# Changes to a nanobody directed at bacterial phospholipase D

Target, bacterial phospholipase D: MKFCLSALIVCFWLFYPGAIQAYDIGLHDTPVSVYFSPRGGAQQAIVDAIGQAKKTLYVQAYSFTSAPIAKALVDASRRGVKVEALLDKSQRKATYTGATFLKNEGIPVWIDDKHAIAHNKVMIIDGVIVVTGSFNFTKAAEEKNAENLLIIRDPGLAKLYMDNWDRHREHSEEY

Starting nanobody, numbered sequentially: DVQLVESGGGLVQPGGSLRLSCAASESTVGDYAMAWYRQGPGEQRELVAVIFISGNLLYADSVKGRFTISRDNAKNMVYLLMSNLRPEDTAVYYCNRIFDGPWGQGTQVTVSS

This is the structural model for those sequences.
Amino acid sequence: MKFCLSALIVCFWLFYPGAIQAYDIGLHDTPVSVYFSPRGGAQQAIVDAIGQAKKTLYVQAYSFTSAPIAKALVDASRRGVKVEALLDKSQRKATYTGATFLKNEGIPVWIDDKHAIAHNKVMIIDGVIVVTGSFNFTKAAEEKNAENLLIIRDPGLAKLYMDNWDRHREHSEEY
Amino acid sequence: DVQLVESGGGLVQPGGSLRLSCAASESTVGDYAMAWYRQGPGEQRELVAVIFISGNLLYADSVKGRFTISRDNAKNMVYLLMSNLRPEDTAVYYCNRIFDGPWGQGTQVTVSS
């Protein structure tokens, strides 16, 4: 019983506020596809990954104006995939935006306005696939910009990204 | 990839009507959200109306109750029926596939007595 009290004191010091927040993981035999814009096929790879979604698809985006990606998300929702989007506050304004599109297509949209910029370009698919990189979901990101895109199949990584998506959704407002 | 060609513009008196047409070069009208934009003299291009994939509609406040967007998927056409036209509706009208479609030459609508 005396050893349990000593272990509690040591555990308290190990979890002191301000500790490093990195999530170190090992990737072993993990499938990864890498794309580079311009015209490296990242947009089509995103469309194809969405097309294979079976259960869930969570979007976390800064800019969202690609017609093929937008269509793929709507098609996934119509197949019964649970599609939800978390967008930057810049997507709330203007006459027509990605938020307006998704809402009018029946996809739940949340606006994250608690940051200077919500700058992620992320999709989490079926709890196992992570789409990430510099690639905003736009035509310009495929055709004109220098971008990188990773598509990573790893449940451990997907859970880390999903936890972060949930954390930001908690302070977001429905659009 | 897709080409959009606008037509049906012209000169009309205030209170008149016009029907704009948009022909798409490939099957896109039923699979994407389609929109009409307009650009007045010295103005930036502004959204006028949207028909979503779902069939939901969105109009700019300045045209609500006067303009109607519709589509014909079999003909691959989008339409804008403009009624009770006003001088401030004078503009070049463009259709576009949301978001990333190309811009055509547009069709001029002039409302003048």

All structures and effects on binding were computed, and only experiments could confirm them.

## Contacts across the binding loops

The CDR2 change p.Leu58Tyr was expected to hurt binding relative to the starting design, which served as the first template. Binder Leu58 had rested against target Tyr96, whereas the mutant could not be placed reliably. The larger ring may have lacked room among its neighbours.

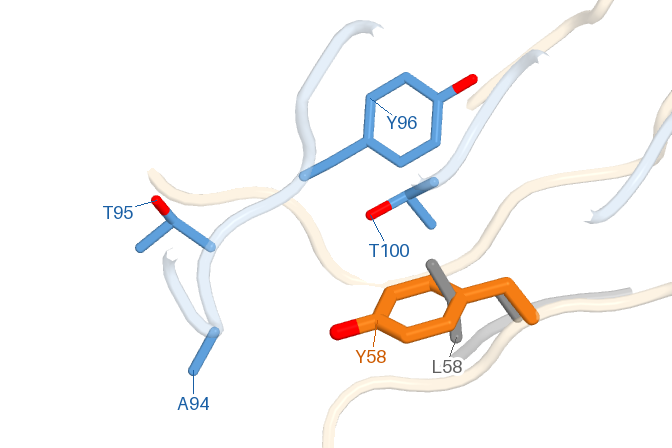
The p.Leu58Tyr change, with the old side chain in gray, the new in orange, and target Ala94, Thr95, Tyr96 and Thr100 in blue. Dashes in these pictures mark polar contacts in a single prediction; the text follows the consensus of the predictions, so the two can differ.

In CDR1, p.Tyr32Pro was expected to hurt greatly. The tyrosine had lain against target Ala67 and Lys71, and no dependable pose emerged without it. Proline removed the aromatic surface and may also have distorted the loop.

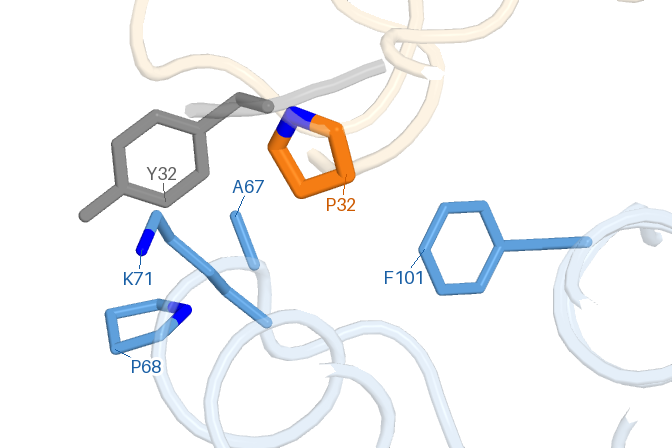
The p.Tyr32Pro change near target Ala67, Pro68, Lys71 and Phe101.

The neighbouring change p.Asp31Phe was expected to hurt. Binder Asp31 had touched target Lys71, while the mutant's placement was uncertain. Losing a negative charge beside that lysine was a possible cause in this template.

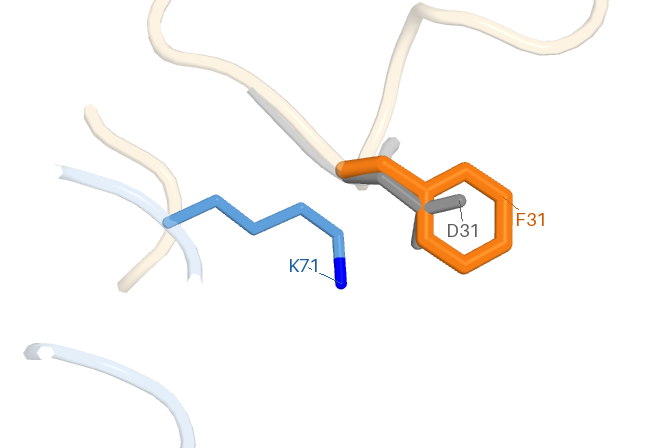
The p.Asp31Phe change beside target Lys71.

In CDR3, p.Phe99Gly was expected to hurt severely. The ring had nestled among target Thr65, Tyr96, Thr97, Gly98 and Phe101. Glycine offered no side chain to fill that space, which probably explained why the mutant found no clear position.

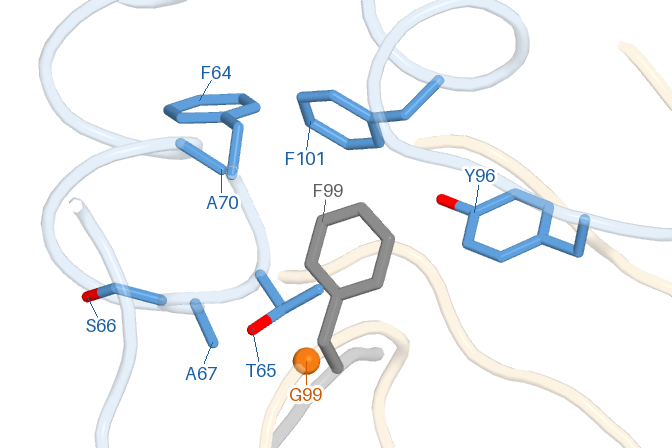
The p.Phe99Gly mutant overlaid on the template's pose, with target Phe64, Thr65, Ser66, Ala67, Ala70, Tyr96 and Phe101.

A large loss of binding was also expected from p.Asp100Leu. The aspartate had hydrogen-bonded to the backbone of target Ala67 and touched target Lys139. The mutant's pose was unresolved, perhaps because a leucine side chain supplies neither hydrogen bonds nor charge.

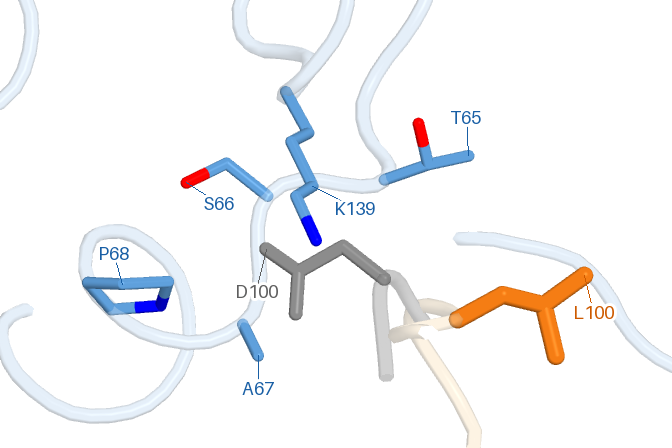
The p.Asp100Leu mutant overlaid on the template's pose, with target Thr65, Ser66, Ala67, Pro68 and Lys139.

The change p.Phe99Trp was expected to help, and this mutant became the template. Tryptophan kept the contacts with target Thr65, Tyr96, Gly98 and Phe101, though not Thr97. It gained no new partner, so a better fit of the larger ring was only an inference.

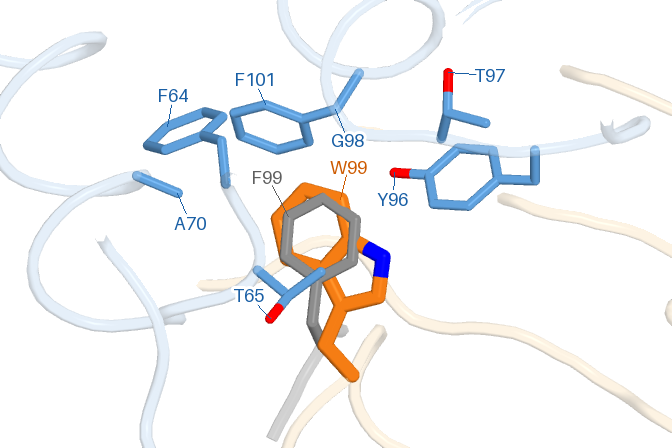
The p.Phe99Trp change among target Phe64, Thr65, Ala70, Tyr96, Thr97, Gly98 and Phe101.

## CDR2 and its surroundings

Next, p.Ile53Thr was expected to help and was carried forward. Isoleucine had touched target Val74 and Glu105, hydrogen-bonding to target Arg78 and Glu105 only through its backbone. Threonine gave up Val74 and the backbone bond to Arg78, but its hydroxyl bonded to both charged residues, probably suiting this polar patch better. Elsewhere, binder Asn56 reached target Asn104, binder Leu58 reached target Thr95, and binder Trp99 bonded to the backbone of target Thr65. Binder Asp31 lost touch with target Lys71.

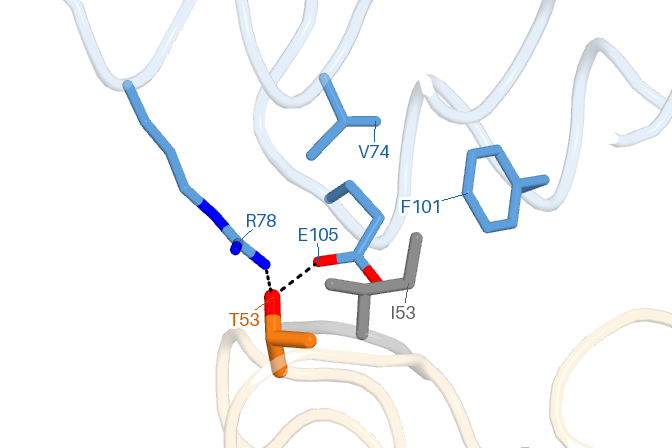
The p.Ile53Thr change near target Val74, Arg78, Phe101 and Glu105.

On this template, p.Leu58Tyr was expected to hurt badly. Leucine had fitted against target Thr95 and Tyr96, and tyrosine again left the pose in doubt, consistent with crowding.

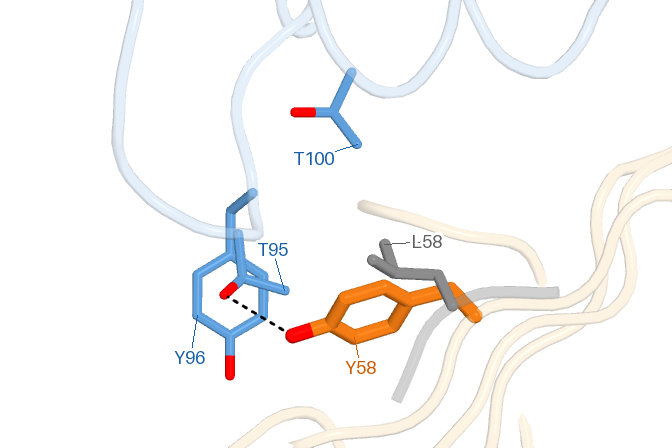
The p.Leu58Tyr change beside target Thr95, Tyr96 and Thr100.

Together, p.Asp31Glu, p.Thr53Asn and p.Trp99Leu were expected to hurt greatly. Binder Asp31 had lacked a steady contact, but Thr53 had bonded to target Arg78 and Glu105, and binder Trp99 had engaged target Thr65, Tyr96 and Phe101. The mutant gave no trustworthy complex, and no single change could be blamed.

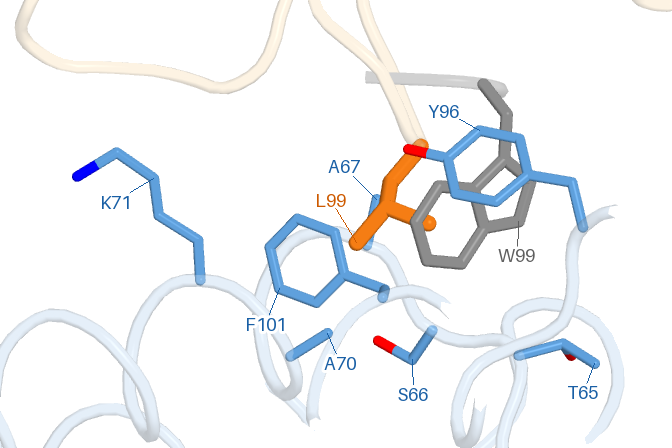
The p.Trp99Leu change overlaid on the template's pose, with target Thr65, Ser66, Ala67, Ala70, Lys71, Tyr96 and Phe101.

The change p.Phe52Ala was expected to hurt substantially. Alanine still touched target Asn104 and Glu105 but no longer reached target Tyr96 or Phe101, probably leaving those rings poorly covered. Binder Thr53 also lost its bond to target Arg78, and binder Leu58 parted from target Thr95. New CDR3 contacts with target Ala70, Tyr96 and Thr97 apparently did not compensate.

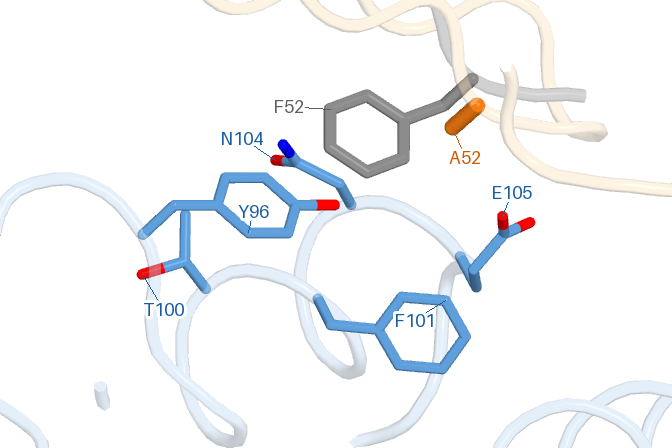
The p.Phe52Ala change near target Tyr96, Thr100, Phe101, Asn104 and Glu105.

Binding was likewise expected to suffer heavily with p.Leu58Asn. Leucine's contacts with target Thr95 and Tyr96 gave way to an uncertain pose. A small polar amide was probably a poor partner for the target's aromatic ring.

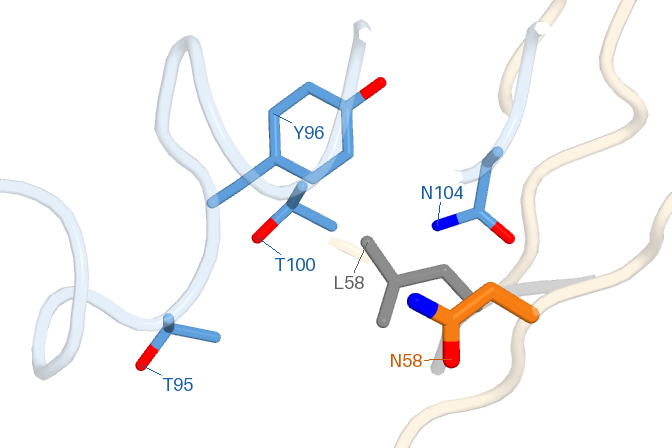
The p.Leu58Asn change near target Thr95, Tyr96, Thr100 and Asn104.

The change p.Ser54Thr was expected to help and joined the template. Threonine preserved the hydrogen bond to the backbone of target Asn104, and leaned against target Glu105 where serine had made a backbone bond. The added methyl group may have tightened the fit.

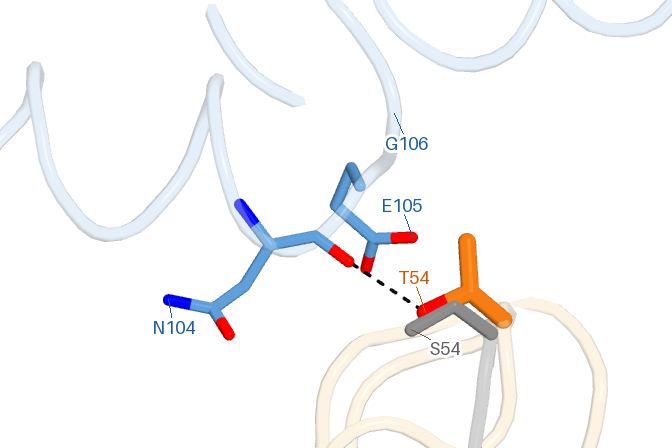
The p.Ser54Thr change beside target Asn104, Glu105 and Gly106.

## The aromatic patch and its charged flanks

In combination, p.Phe52Ala, p.Leu58Tyr and p.Gly101Asp were expected to help, and all were kept. Binder Ala52 touched only target Asn104, giving up Tyr96, Phe101 and Glu105. Binder Tyr58 retained leucine's contacts with target Thr95 and Tyr96 and added a hydrogen bond to the Tyr96 backbone. Binder Asp101 formed a salt bridge with target Lys139, where glycine had made no steady contact.

The first two changes had each been unfavorable alone, so removing the ring at binder position 52 may have made room for one at 58. The salt bridge's contribution was not isolated.

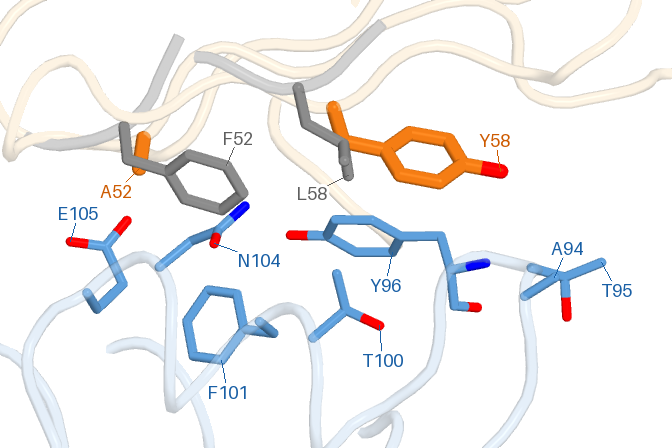
The p.Leu58Tyr and p.Phe52Ala changes with target Ala94, Thr95, Tyr96, Thr100, Phe101, Asn104 and Glu105.

The reversion p.Tyr58Leu was expected to hurt, so tyrosine stayed. Leucine still touched target Tyr96 but lost the bond to its backbone and the contact with target Thr95. This supported a role for binder Tyr58 itself once Ala52 and Asp101 were present.

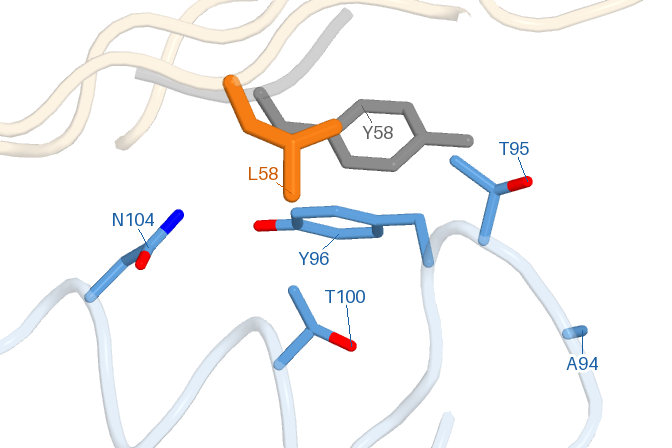
The p.Tyr58Leu change near target Ala94, Thr95, Tyr96, Thr100 and Asn104.

On this template, p.Asp31Phe was expected to make little difference and was not adopted. Aspartate had formed a backbone hydrogen bond to target Lys71 and a salt bridge with target Arg78. Phenylalanine only grazed Lys71, while binder Ala52 gained contact with target Glu105. These contacts did not explain why the loss was tolerated.

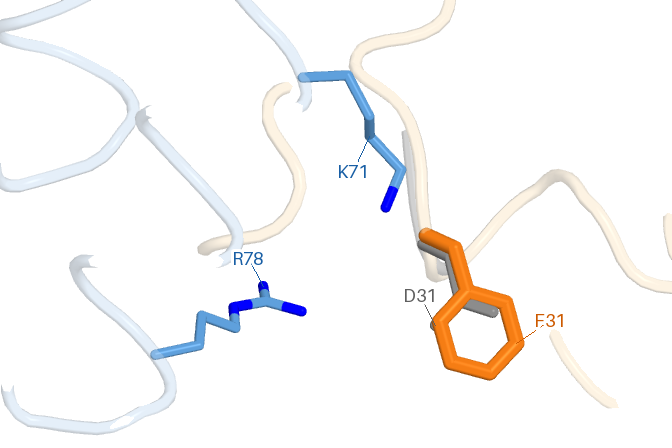
The p.Asp31Phe change beside target Lys71 and Arg78.

## The whole interface

The best design carried p.Phe52Ala, p.Ile53Thr, p.Ser54Thr, p.Leu58Tyr, p.Phe99Trp and p.Gly101Asp. It was predicted to bind far better than the start, with a confidently modelled interface.

Its sequence was: DVQLVESGGGLVQPGGSLRLSCAASESTVGDYAMAWYRQGPGEQRELVAVIATTGNLYYADSVKGRFTISRDNAKNMVYLLMSNLRPEDTAVYYCNRIWDDPWGQGTQVTVSS

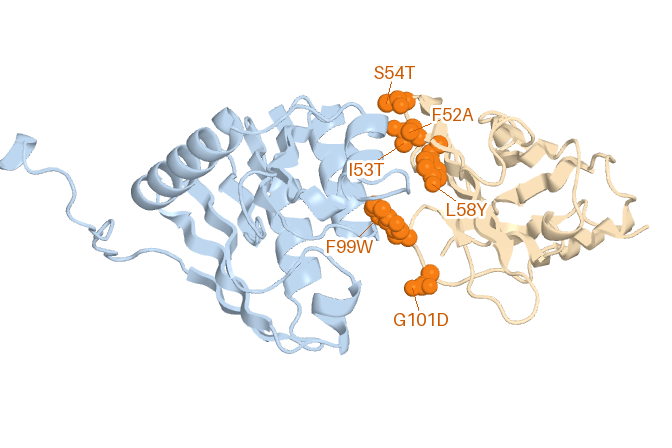
The final complex, with the target in pale blue, the binder in pale orange and the changed side chains as orange spheres.

The predictions favored aromatic cover for target Tyr96 and Phe101. This came from tryptophan at binder position 99 and tyrosine at 58, supported by the binder's nonpolar Ala33, Leu47, Val50 and Ile98. Tyrosine at 58 was favored only alongside binder Ala52 and Asp101; otherwise, Phe52 with Leu58 was preferred. Near target Asn104 and Glu105, the predictions favored small hydrogen-bonding threonines at binder positions 53 and 54. Aspartate suited binder position 100, beside target Ala67, and possibly 101, facing target Lys139.

Binder changes to avoid were glycine at 99, proline in place of Tyr32, leucine at 100, asparagine at 58, and either Ala52 or Tyr58 introduced alone.